Researcher: The target is the urease accessory protein UreE from Bacillota, and the binder is a nanobody. Here are the sequences.

Target: MILCEKILGSMADPAFADCQADYVEIEWHEAYKRLHQKTTGSGLEIGIRLDTDILTRGLREGDILWQDDNWVIAVTIPPCEAIVIDVDAAHPDMVAKVCYELGNKHAALLWGETEMQFVTPYNEPTLQLLNKLHGVTACKKLVKFNFDKSISSTVSSHTH

Starting nanobody: QVQLVESGGGLVQPGGSLRLSCVASGFTISDEYMNWFRQAPGKEREFVAGVYRFGNTPYYADSVKGRFTVSRDDAKNTVYLQMNSLKPEDTGVYYCKRKGWIGEPNLWGQGTQVTVSS

Numbering simply runs along each chain as shown. How does the starting design sit?

Modeller: Everything here, from the poses to the verdicts on binding, is computed, not measured. Whether any of these designs really binds is unknown.

In the model, CDR3 does much of the work. The binder's Gly100 and Ile102 pair backbone to backbone with the target's Ala21, and Ile102 also rests on Asp22 and Trp71. Binder Lys97 forms a salt bridge with Asp18 and hydrogen-bonds to the backbone of Ala17. From CDR1, Tyr33 covers Met11 and Tyr23 and hydrogen-bonds to Glu61, while Asn35 reaches the backbone of Ala17. In CDR2, Tyr52 and Tyr59 lie on Ala12, Arg53 hydrogen-bonds to Thr76, and Phe54 covers Pro78, Pro79 and Lys144. This is the first reference.

Researcher: Trial 1 is Tyr59→Phe + Lys97→Trp. Does it compromise binding?

Modeller: Yes, binding is predicted to be badly compromised, and the reference stays. Tyr59 touches Ala12, and Lys97 holds Asp18 and the Ala17 backbone; the variant yields no interface reliable enough to read. Tryptophan has no positive charge to offer Asp18, a likely factor, though the pair doesn't separate the two swaps.

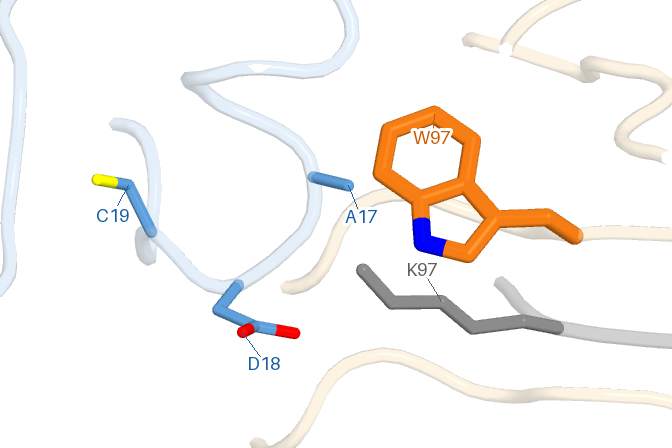
Lys97→Trp in close-up, with the old side chain gray, the new one orange, and target residues Ala17, Asp18 and Cys19 blue. In every panel, a dashed line is a polar contact in that particular model; the description keeps to bonds found in a majority of the models.

Researcher: Trial 2 is Phe54→Gln in CDR2. How does it stack up against the reference?

Modeller: Far behind it, by prediction, so Phe54 stays. That ring lies over Pro78, Pro79 and Lys144, and with glutamine the model finds no trustworthy pose. Glutamine is polar and lacks the ring, so it probably covers the prolines less well in this background.

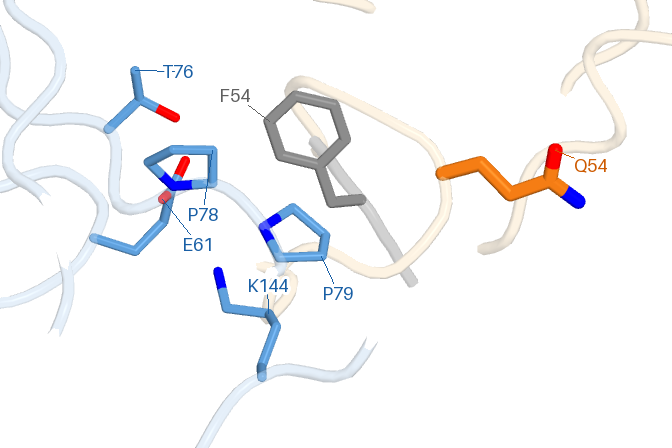
Phe54→Gln in close-up, near target residues Pro78, Pro79, Lys144, Glu61 and Thr76.

Researcher: Trial 3 is Tyr59→Met + Lys97→Asn + Gly103→Ser. In your view, a gain or a loss for binding?

Modeller: Seemingly a large loss, as modelled; the reference is unchanged. Tyr59 and Lys97 have the roles already described, and Gly103, in CDR3, only grazes the target's Gln20. None of the new contacts can be read with confidence. Asparagine is uncharged and so can't keep the salt bridge to Asp18, which may matter, but three swaps arrive together.

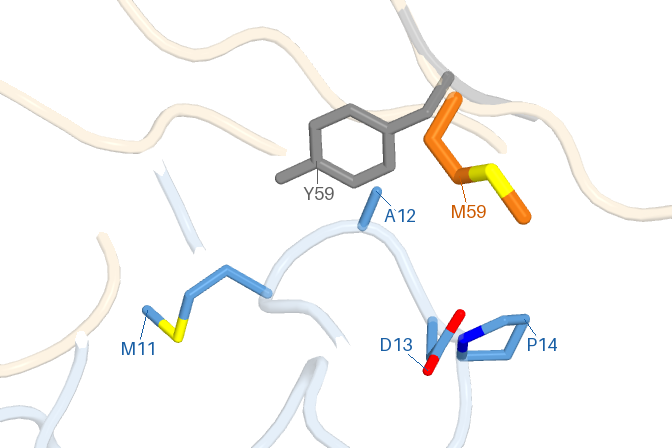
Tyr59→Met in close-up, the variant laid onto the earlier design's pose, near target residues Met11, Ala12, Asp13 and Pro14.

Researcher: Trial 4 is Gly103→His + Glu104→Leu, both in CDR3. Tell me if that compromises binding.

Modeller: No, binding is predicted to stay intact, about level with the reference, which is kept. His103 trades a slight touch on Gln20 for slight ones on Gly41 and Ser42. Leu104 loses the hydrogen bond that the backbone of Glu104 makes to Gln20. Trp101 gains contact with Ala21 and Ile102 with Ser42, which may offset that loss.

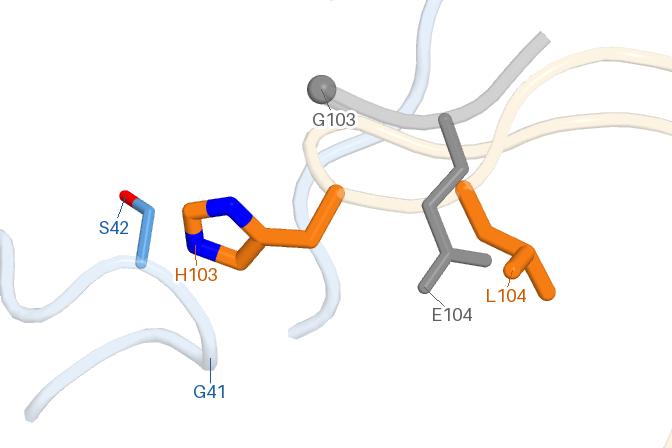
Gly103→His and Glu104→Leu in close-up, the old binder laid onto the new pose, near target residues Gly41 and Ser42.

Researcher: Trial 5 is Thr57→Ile in CDR2. Ahead of the reference, or behind?

Modeller: Behind it, on the computed ranking, so Thr57 stays. Threonine has no lasting contact here, whereas isoleucine rests on the target's Lys144. Meanwhile, the binder's Arg53 loses its hydrogen bond to Thr76. The contacts alone don't settle why the result is worse.

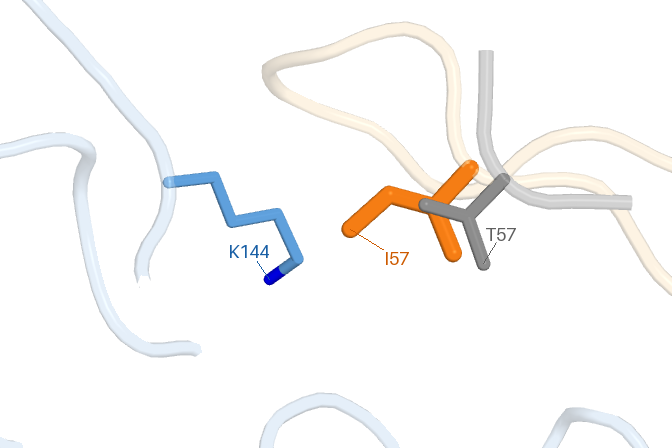
Thr57→Ile in close-up, near target residue Lys144.

Researcher: Trial 6 is Lys99→Ile + Gly103→Thr in CDR3. Does that look like a gain or a loss?

Modeller: Seemingly a gain, by prediction, and both swaps carry forward into a new reference. Lys99 sits on Met11 and hydrogen-bonds to the backbones of Phe16 and Ala17. Ile99 gives up those bonds but covers Met11 and Gln20. Thr103 has no steady contact. A greasy side chain plausibly suits Met11 better than a charged one, though the trial doesn't isolate either swap. Arg53 again loses its bond to Thr76, so that loss needn't be decisive.

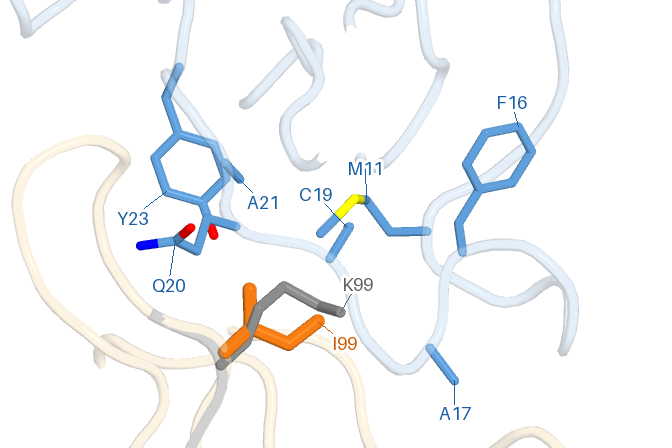
Lys99→Ile in close-up, near target residues Met11, Phe16, Ala17, Cys19, Gln20, Ala21 and Tyr23.

Researcher: Trial 7 is Tyr52→Trp + Phe54→Tyr + Gly100→Trp. Is binding compromised?

Modeller: Yes, severely, according to the model, and the reference stands. Tyr52 contacts Ala12 and Glu61, Phe54 covers Pro78 and Pro79, and Gly100 pairs with the Ala21 backbone. The variant's contacts can't be placed reliably. Tryptophan in place of glycine adds a lot of bulk, which could crowd the interface, but no single swap can be blamed.

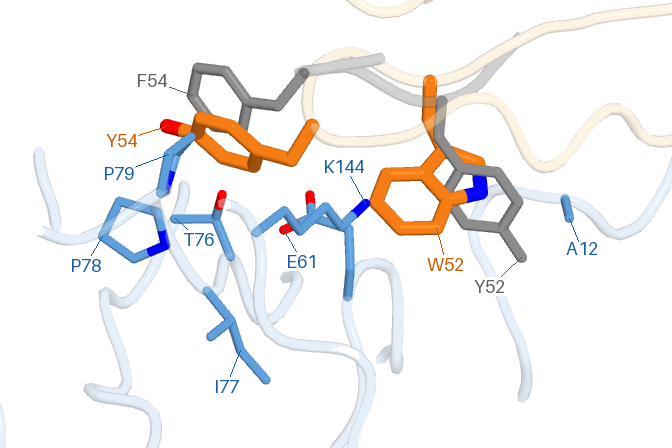
Tyr52→Trp and Phe54→Tyr in close-up, the variant laid onto the earlier design's pose, near target residues Ala12, Glu61, Pro78, Pro79 and Lys144.

Researcher: Trial 8 is Trp101→Arg in CDR3. How does that variant compare with the reference?

Modeller: Ahead of it, as predicted, so Arg101 joins the reference. The backbone bond to Gln20 and the contact with Tyr23 both survive; only a touch on Gly41 goes. Arginine's long chain can probably cover Tyr23 while its charge stays near water. Elsewhere, Arg53 regains its bond to Thr76 and Tyr33 rests on Glu61, while Lys97 drops its bond to the Ala17 backbone.

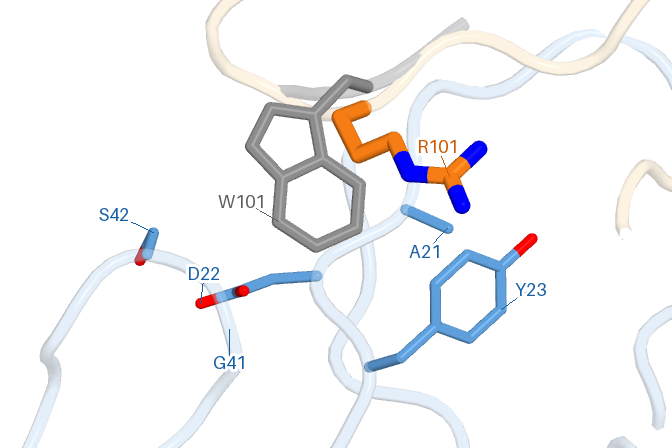
Trp101→Arg in close-up, near target residues Ala21, Asp22, Tyr23, Gly41 and Ser42.

Researcher: Trial 9 is Ile29→Val in CDR1. Gain or loss?

Modeller: Seemingly neither; the model calls it a wash, and Ile29 is retained. Neither side chain has a steady contact with the target, and the two are alike in size and greasiness, which likely explains the small effect. Arg53 does lose its contact with Thr76.

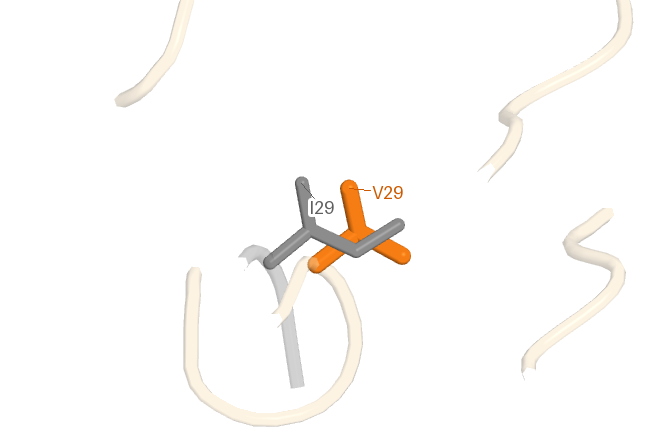
Ile29→Val in close-up, with no target residue close enough to be drawn.

Researcher: Trial 10 is Arg53→Met + Phe54→Gln + Thr57→Ile, all in CDR2. Tell me if this compromises binding.

Modeller: It doesn't; it is predicted to strengthen it, and all three swaps enter the reference. Arg53 touches Tyr23, Glu61 and Thr76 and hydrogen-bonds to Thr76. Met53 keeps Tyr23 and Thr76, and its backbone bonds to Lys144. Gln54 keeps Pro79 but loses Pro78, and Ile57 covers Lys144 and Asn146. Removing arginine's positive charge near Lys144 may help. Phe54→Gln and Thr57→Ile each lose alone on the starting design, so the background or the combination seems to matter.

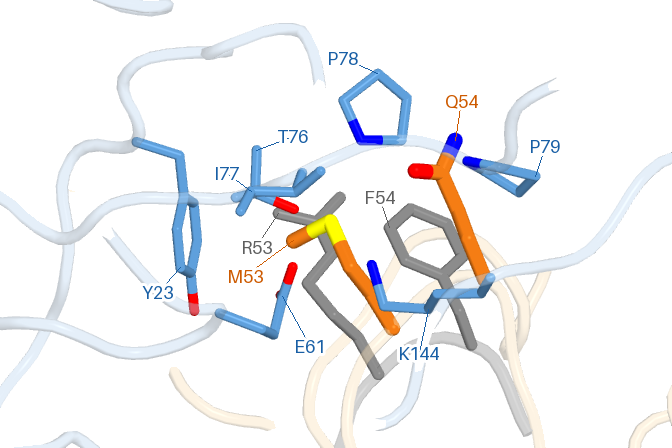
Arg53→Met and Phe54→Gln in close-up, near target residues Tyr23, Glu61, Thr76, Pro78, Pro79 and Lys144.

Researcher: Trial 11 is Tyr52→Trp + Gly55→Tyr, again in CDR2. Where does it land against the reference?

Modeller: Far behind it in the predictions, so neither swap is kept. Tyr52 touches Ala12 and Glu61, and Gly55 lies just at the edge of Lys144. No dependable interface emerges with the larger residues. Added bulk is a plausible cause, with the share of each swap unknown.

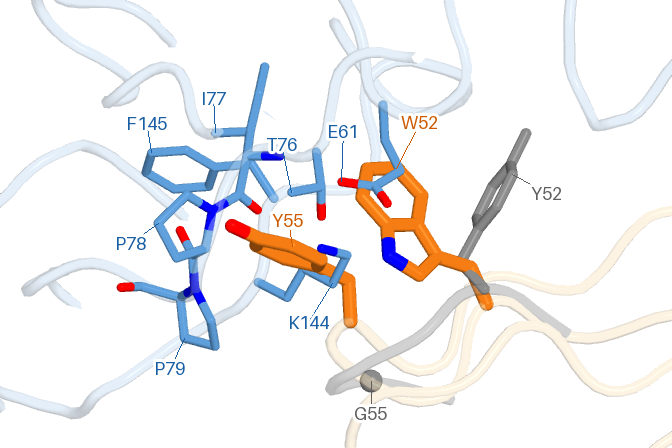
Tyr52→Trp and Gly55→Tyr in close-up, the variant laid onto the earlier design's pose, near target residues Glu61, Pro78, Pro79, Lys144 and Phe145.

Researcher: Trial 12 is Tyr33→Ile + Tyr52→Phe + Tyr59→Gln. A gain or a loss, in your view?

Modeller: Seemingly a heavy loss, on the modelled evidence; the reference holds. Tyr33 touches Met11, Tyr23 and Glu61 and hydrogen-bonds to Glu61 and the Gly62 backbone. Tyr52 and Tyr59 both meet Ala12. The new contacts are too uncertain to describe. Isoleucine can't make Tyr33's side-chain hydrogen bonds, a likely contributor, but the trio hides each swap's share.

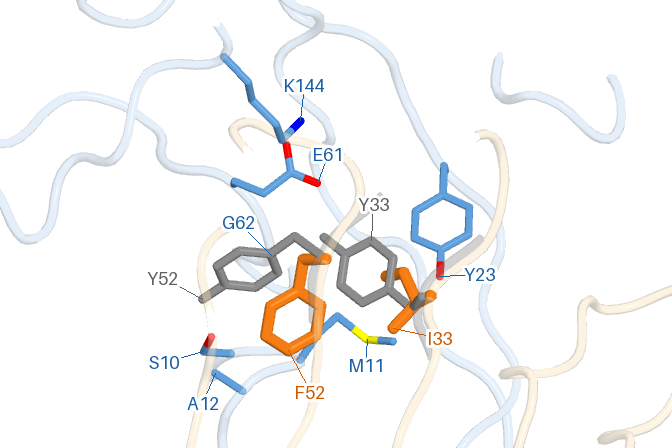
Tyr33→Ile and Tyr52→Phe in close-up, the variant laid onto the earlier design's pose, near target residues Met11, Ala12, Tyr23, Glu61 and Gly62.

Researcher: Trial 13 is Ile102→Val in CDR3. Does it compromise binding?

Modeller: No, binding is expected to remain intact, roughly level with the reference, which keeps Ile102. Both side chains rest on Asp22 and Trp71, and Val102 also shows the backbone pairing with Ala21. Valine is only slightly smaller and just as greasy, so it probably fills the same role.

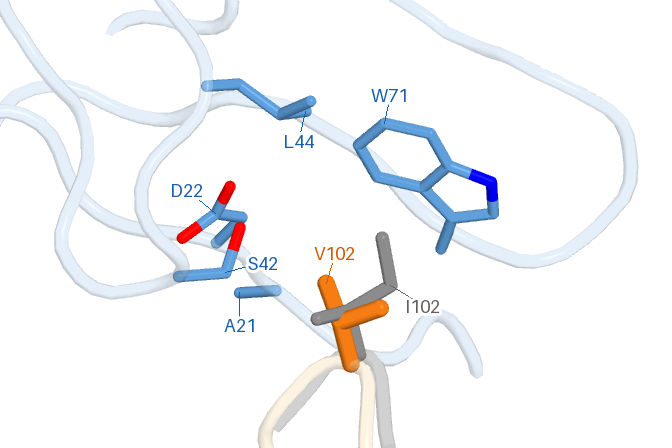
Ile102→Val in close-up, near target residues Ala21, Asp22, Ser42, Leu44 and Trp71.

Researcher: Trial 14 is Ile57→Gln + Gly100→Glu + Asn106→Gln. How does it measure up to the reference?

Modeller: Behind it, the model predicts, and none of the three is kept. Gln57 loses Ile57's contacts with Lys144 and Asn146. Glu100 keeps the backbone pairing with Ala21. Gln106 swaps Asn106's bond to the Asp18 backbone for contact with Gln20. Tyr33 also loses its hydrogen bonds to Glu61 and the Gly62 backbone. These losses fit the result, but the trial can't apportion them.

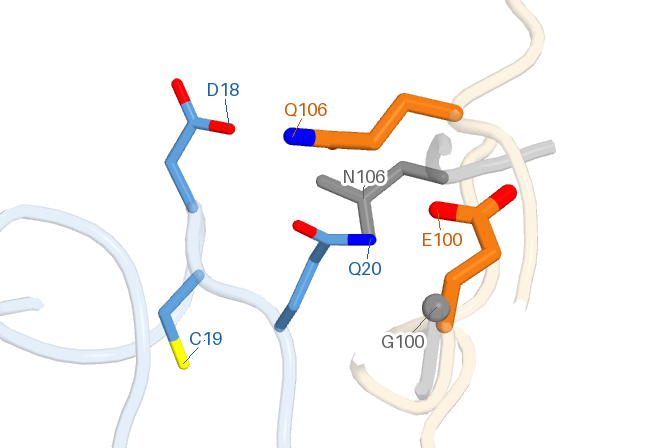
Gly100→Glu and Asn106→Gln in close-up, near target residues Asp18, Cys19 and Gln20.

Researcher: Trial 15 is Tyr59→Asn + Gly100→Pro. Gain or loss?

Modeller: Seemingly a loss, by prediction, so the reference is unchanged. Asn59 hydrogen-bonds to the Ala12 backbone and touches Pro14, while Pro100 keeps the pairing with Ala21 and adds Gln20. Against that, Tyr33 loses its bond to Glu61, and Tyr52 its contact there. With gains and losses mixed, the contacts don't clearly explain the ranking.

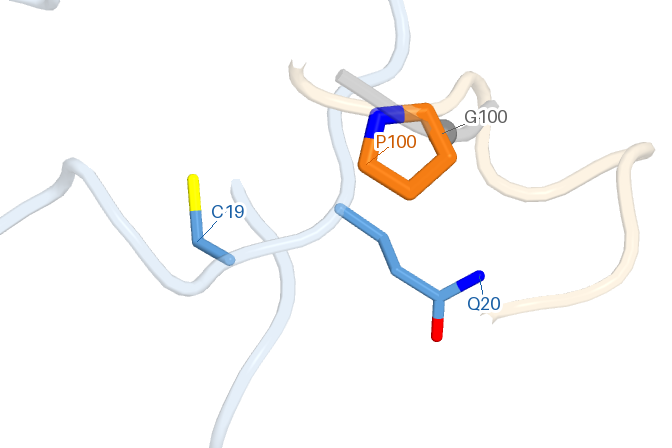
Gly100→Pro in close-up, near target residues Cys19 and Gln20.

Researcher: Trial 16 is Lys97→Asn alone. Tell me if it compromises binding.

Modeller: Yes, the model has binding severely compromised, and Lys97 stays. Its salt bridge to Asp18 and bond to the Ala17 backbone give way to no pose worth trusting. Asparagine is shorter and uncharged, which likely explains the damage. Here the swap stands alone, so the loss belongs to it.

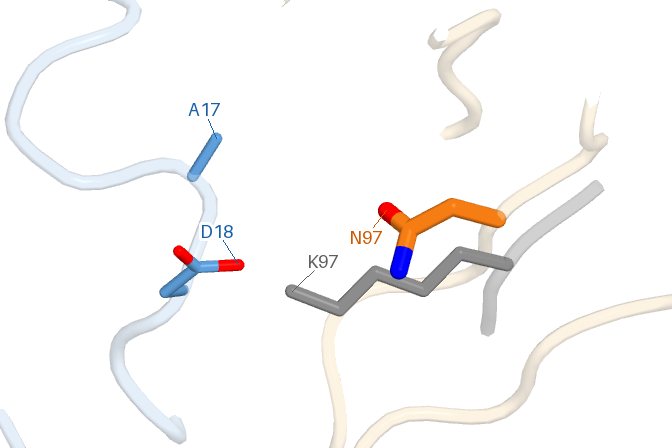
Lys97→Asn in close-up, near target residues Ala17 and Asp18.

Researcher: Trial 17 is Tyr59→Phe + Ile102→Thr. Ahead or behind?

Modeller: Far behind, in the computed ranking, and the reference is retained. Tyr59 meets Ala12, and Ile102 rests on Asp22 and Trp71; the variant gives no readable interface. Threonine is more polar than isoleucine or the tolerated valine, so it may suit Trp71 less well, but Tyr59→Phe could share the blame.

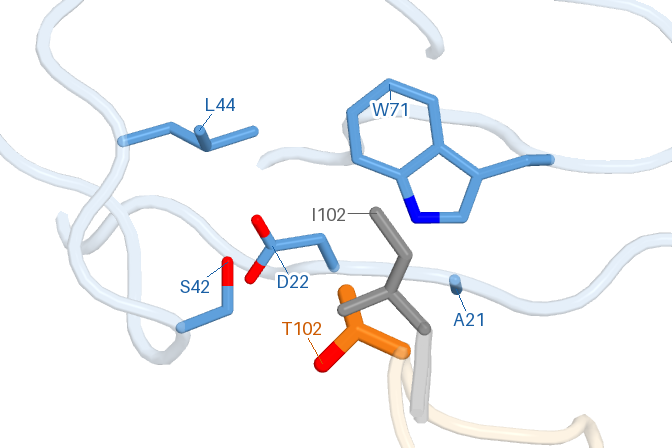
Ile102→Thr in close-up, near target residues Ala21, Asp22, Ser42, Leu44 and Trp71.

Researcher: Trial 18 is Glu32→Tyr in CDR1. Does it look like a gain or a loss for binding?

Modeller: Seemingly a gain, as predicted, and Tyr32 enters the reference. Neither residue has a steady contact with the target, so any benefit is indirect. Tyr33 adds contact with Gly62, Trp108 meets Asp18, and Lys97 moves its backbone hydrogen bond from Ala17 to Asp18. Losing a negative charge on a binder that faces acidic residues may help, but the contacts don't prove it.

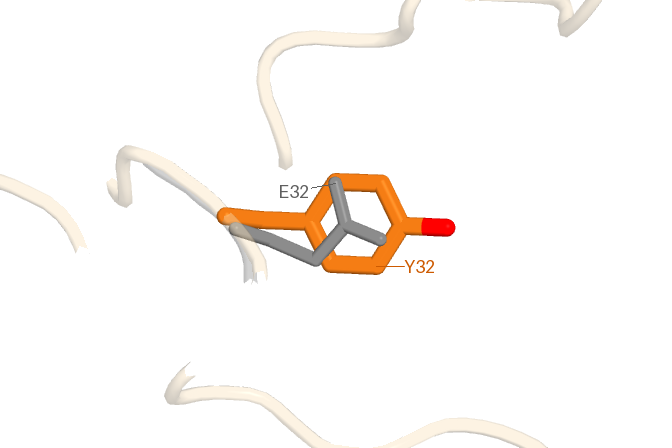
Glu32→Tyr in close-up, with no target residue close enough to be drawn.

Researcher: Which design is the overall best?

Modeller: The reference after trial 18, predicted to be far better than the start. It carries Glu32→Tyr, Arg53→Met, Phe54→Gln, Thr57→Ile, Lys99→Ile, Trp101→Arg and Gly103→Thr.

Final nanobody: QVQLVESGGGLVQPGGSLRLSCVASGFTISDYYMNWFRQAPGKEREFVAGVYMQGNIPYYADSVKGRFTVSRDDAKNTVYLQMNSLKPEDTGVYYCKRIGRITEPNLWGQGTQVTVSS

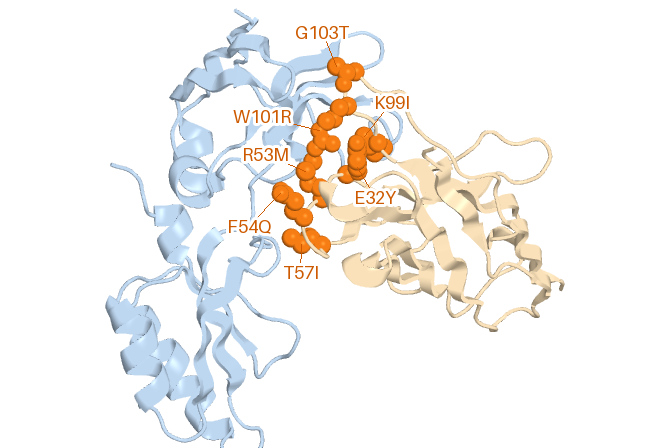
The whole final complex, with the target pale blue, the binder pale orange, and the side chains that differ from the start shown as orange spheres.

Researcher: So what does this target want from a binder?

Modeller: The predictions favor a long, positively charged side chain at binder position 97, facing Asp18; asparagine fails there even alone. At 102 they favor a branched, greasy residue against Trp71: isoleucine and valine rank level, while threonine appears only in a failing pair.

Tyrosines at 33, 52 and 59 look worth keeping, for Glu61 and Gly62 at the first, Ala12 and Glu61 at the second, and Ala12 at the third. Every replacement loses, but always in company, so the evidence is suggestive. The same doubt covers glycine at 100 and 55, where larger residues are best avoided.

Arginine at 101 is favored over tryptophan beside Tyr23, and tyrosine over glutamate at 32, each on a single swap. Isoleucine at 99, over Met11, is favored together with threonine at 103. Methionine, glutamine and isoleucine at 53, 54 and 57 work as a set near Pro79 and Lys144; the latter two shouldn't be assumed to help alone. Position 29 tolerates valine, and the backbone pairing with Ala21 is worth preserving, though it doesn't by itself secure a good ranking.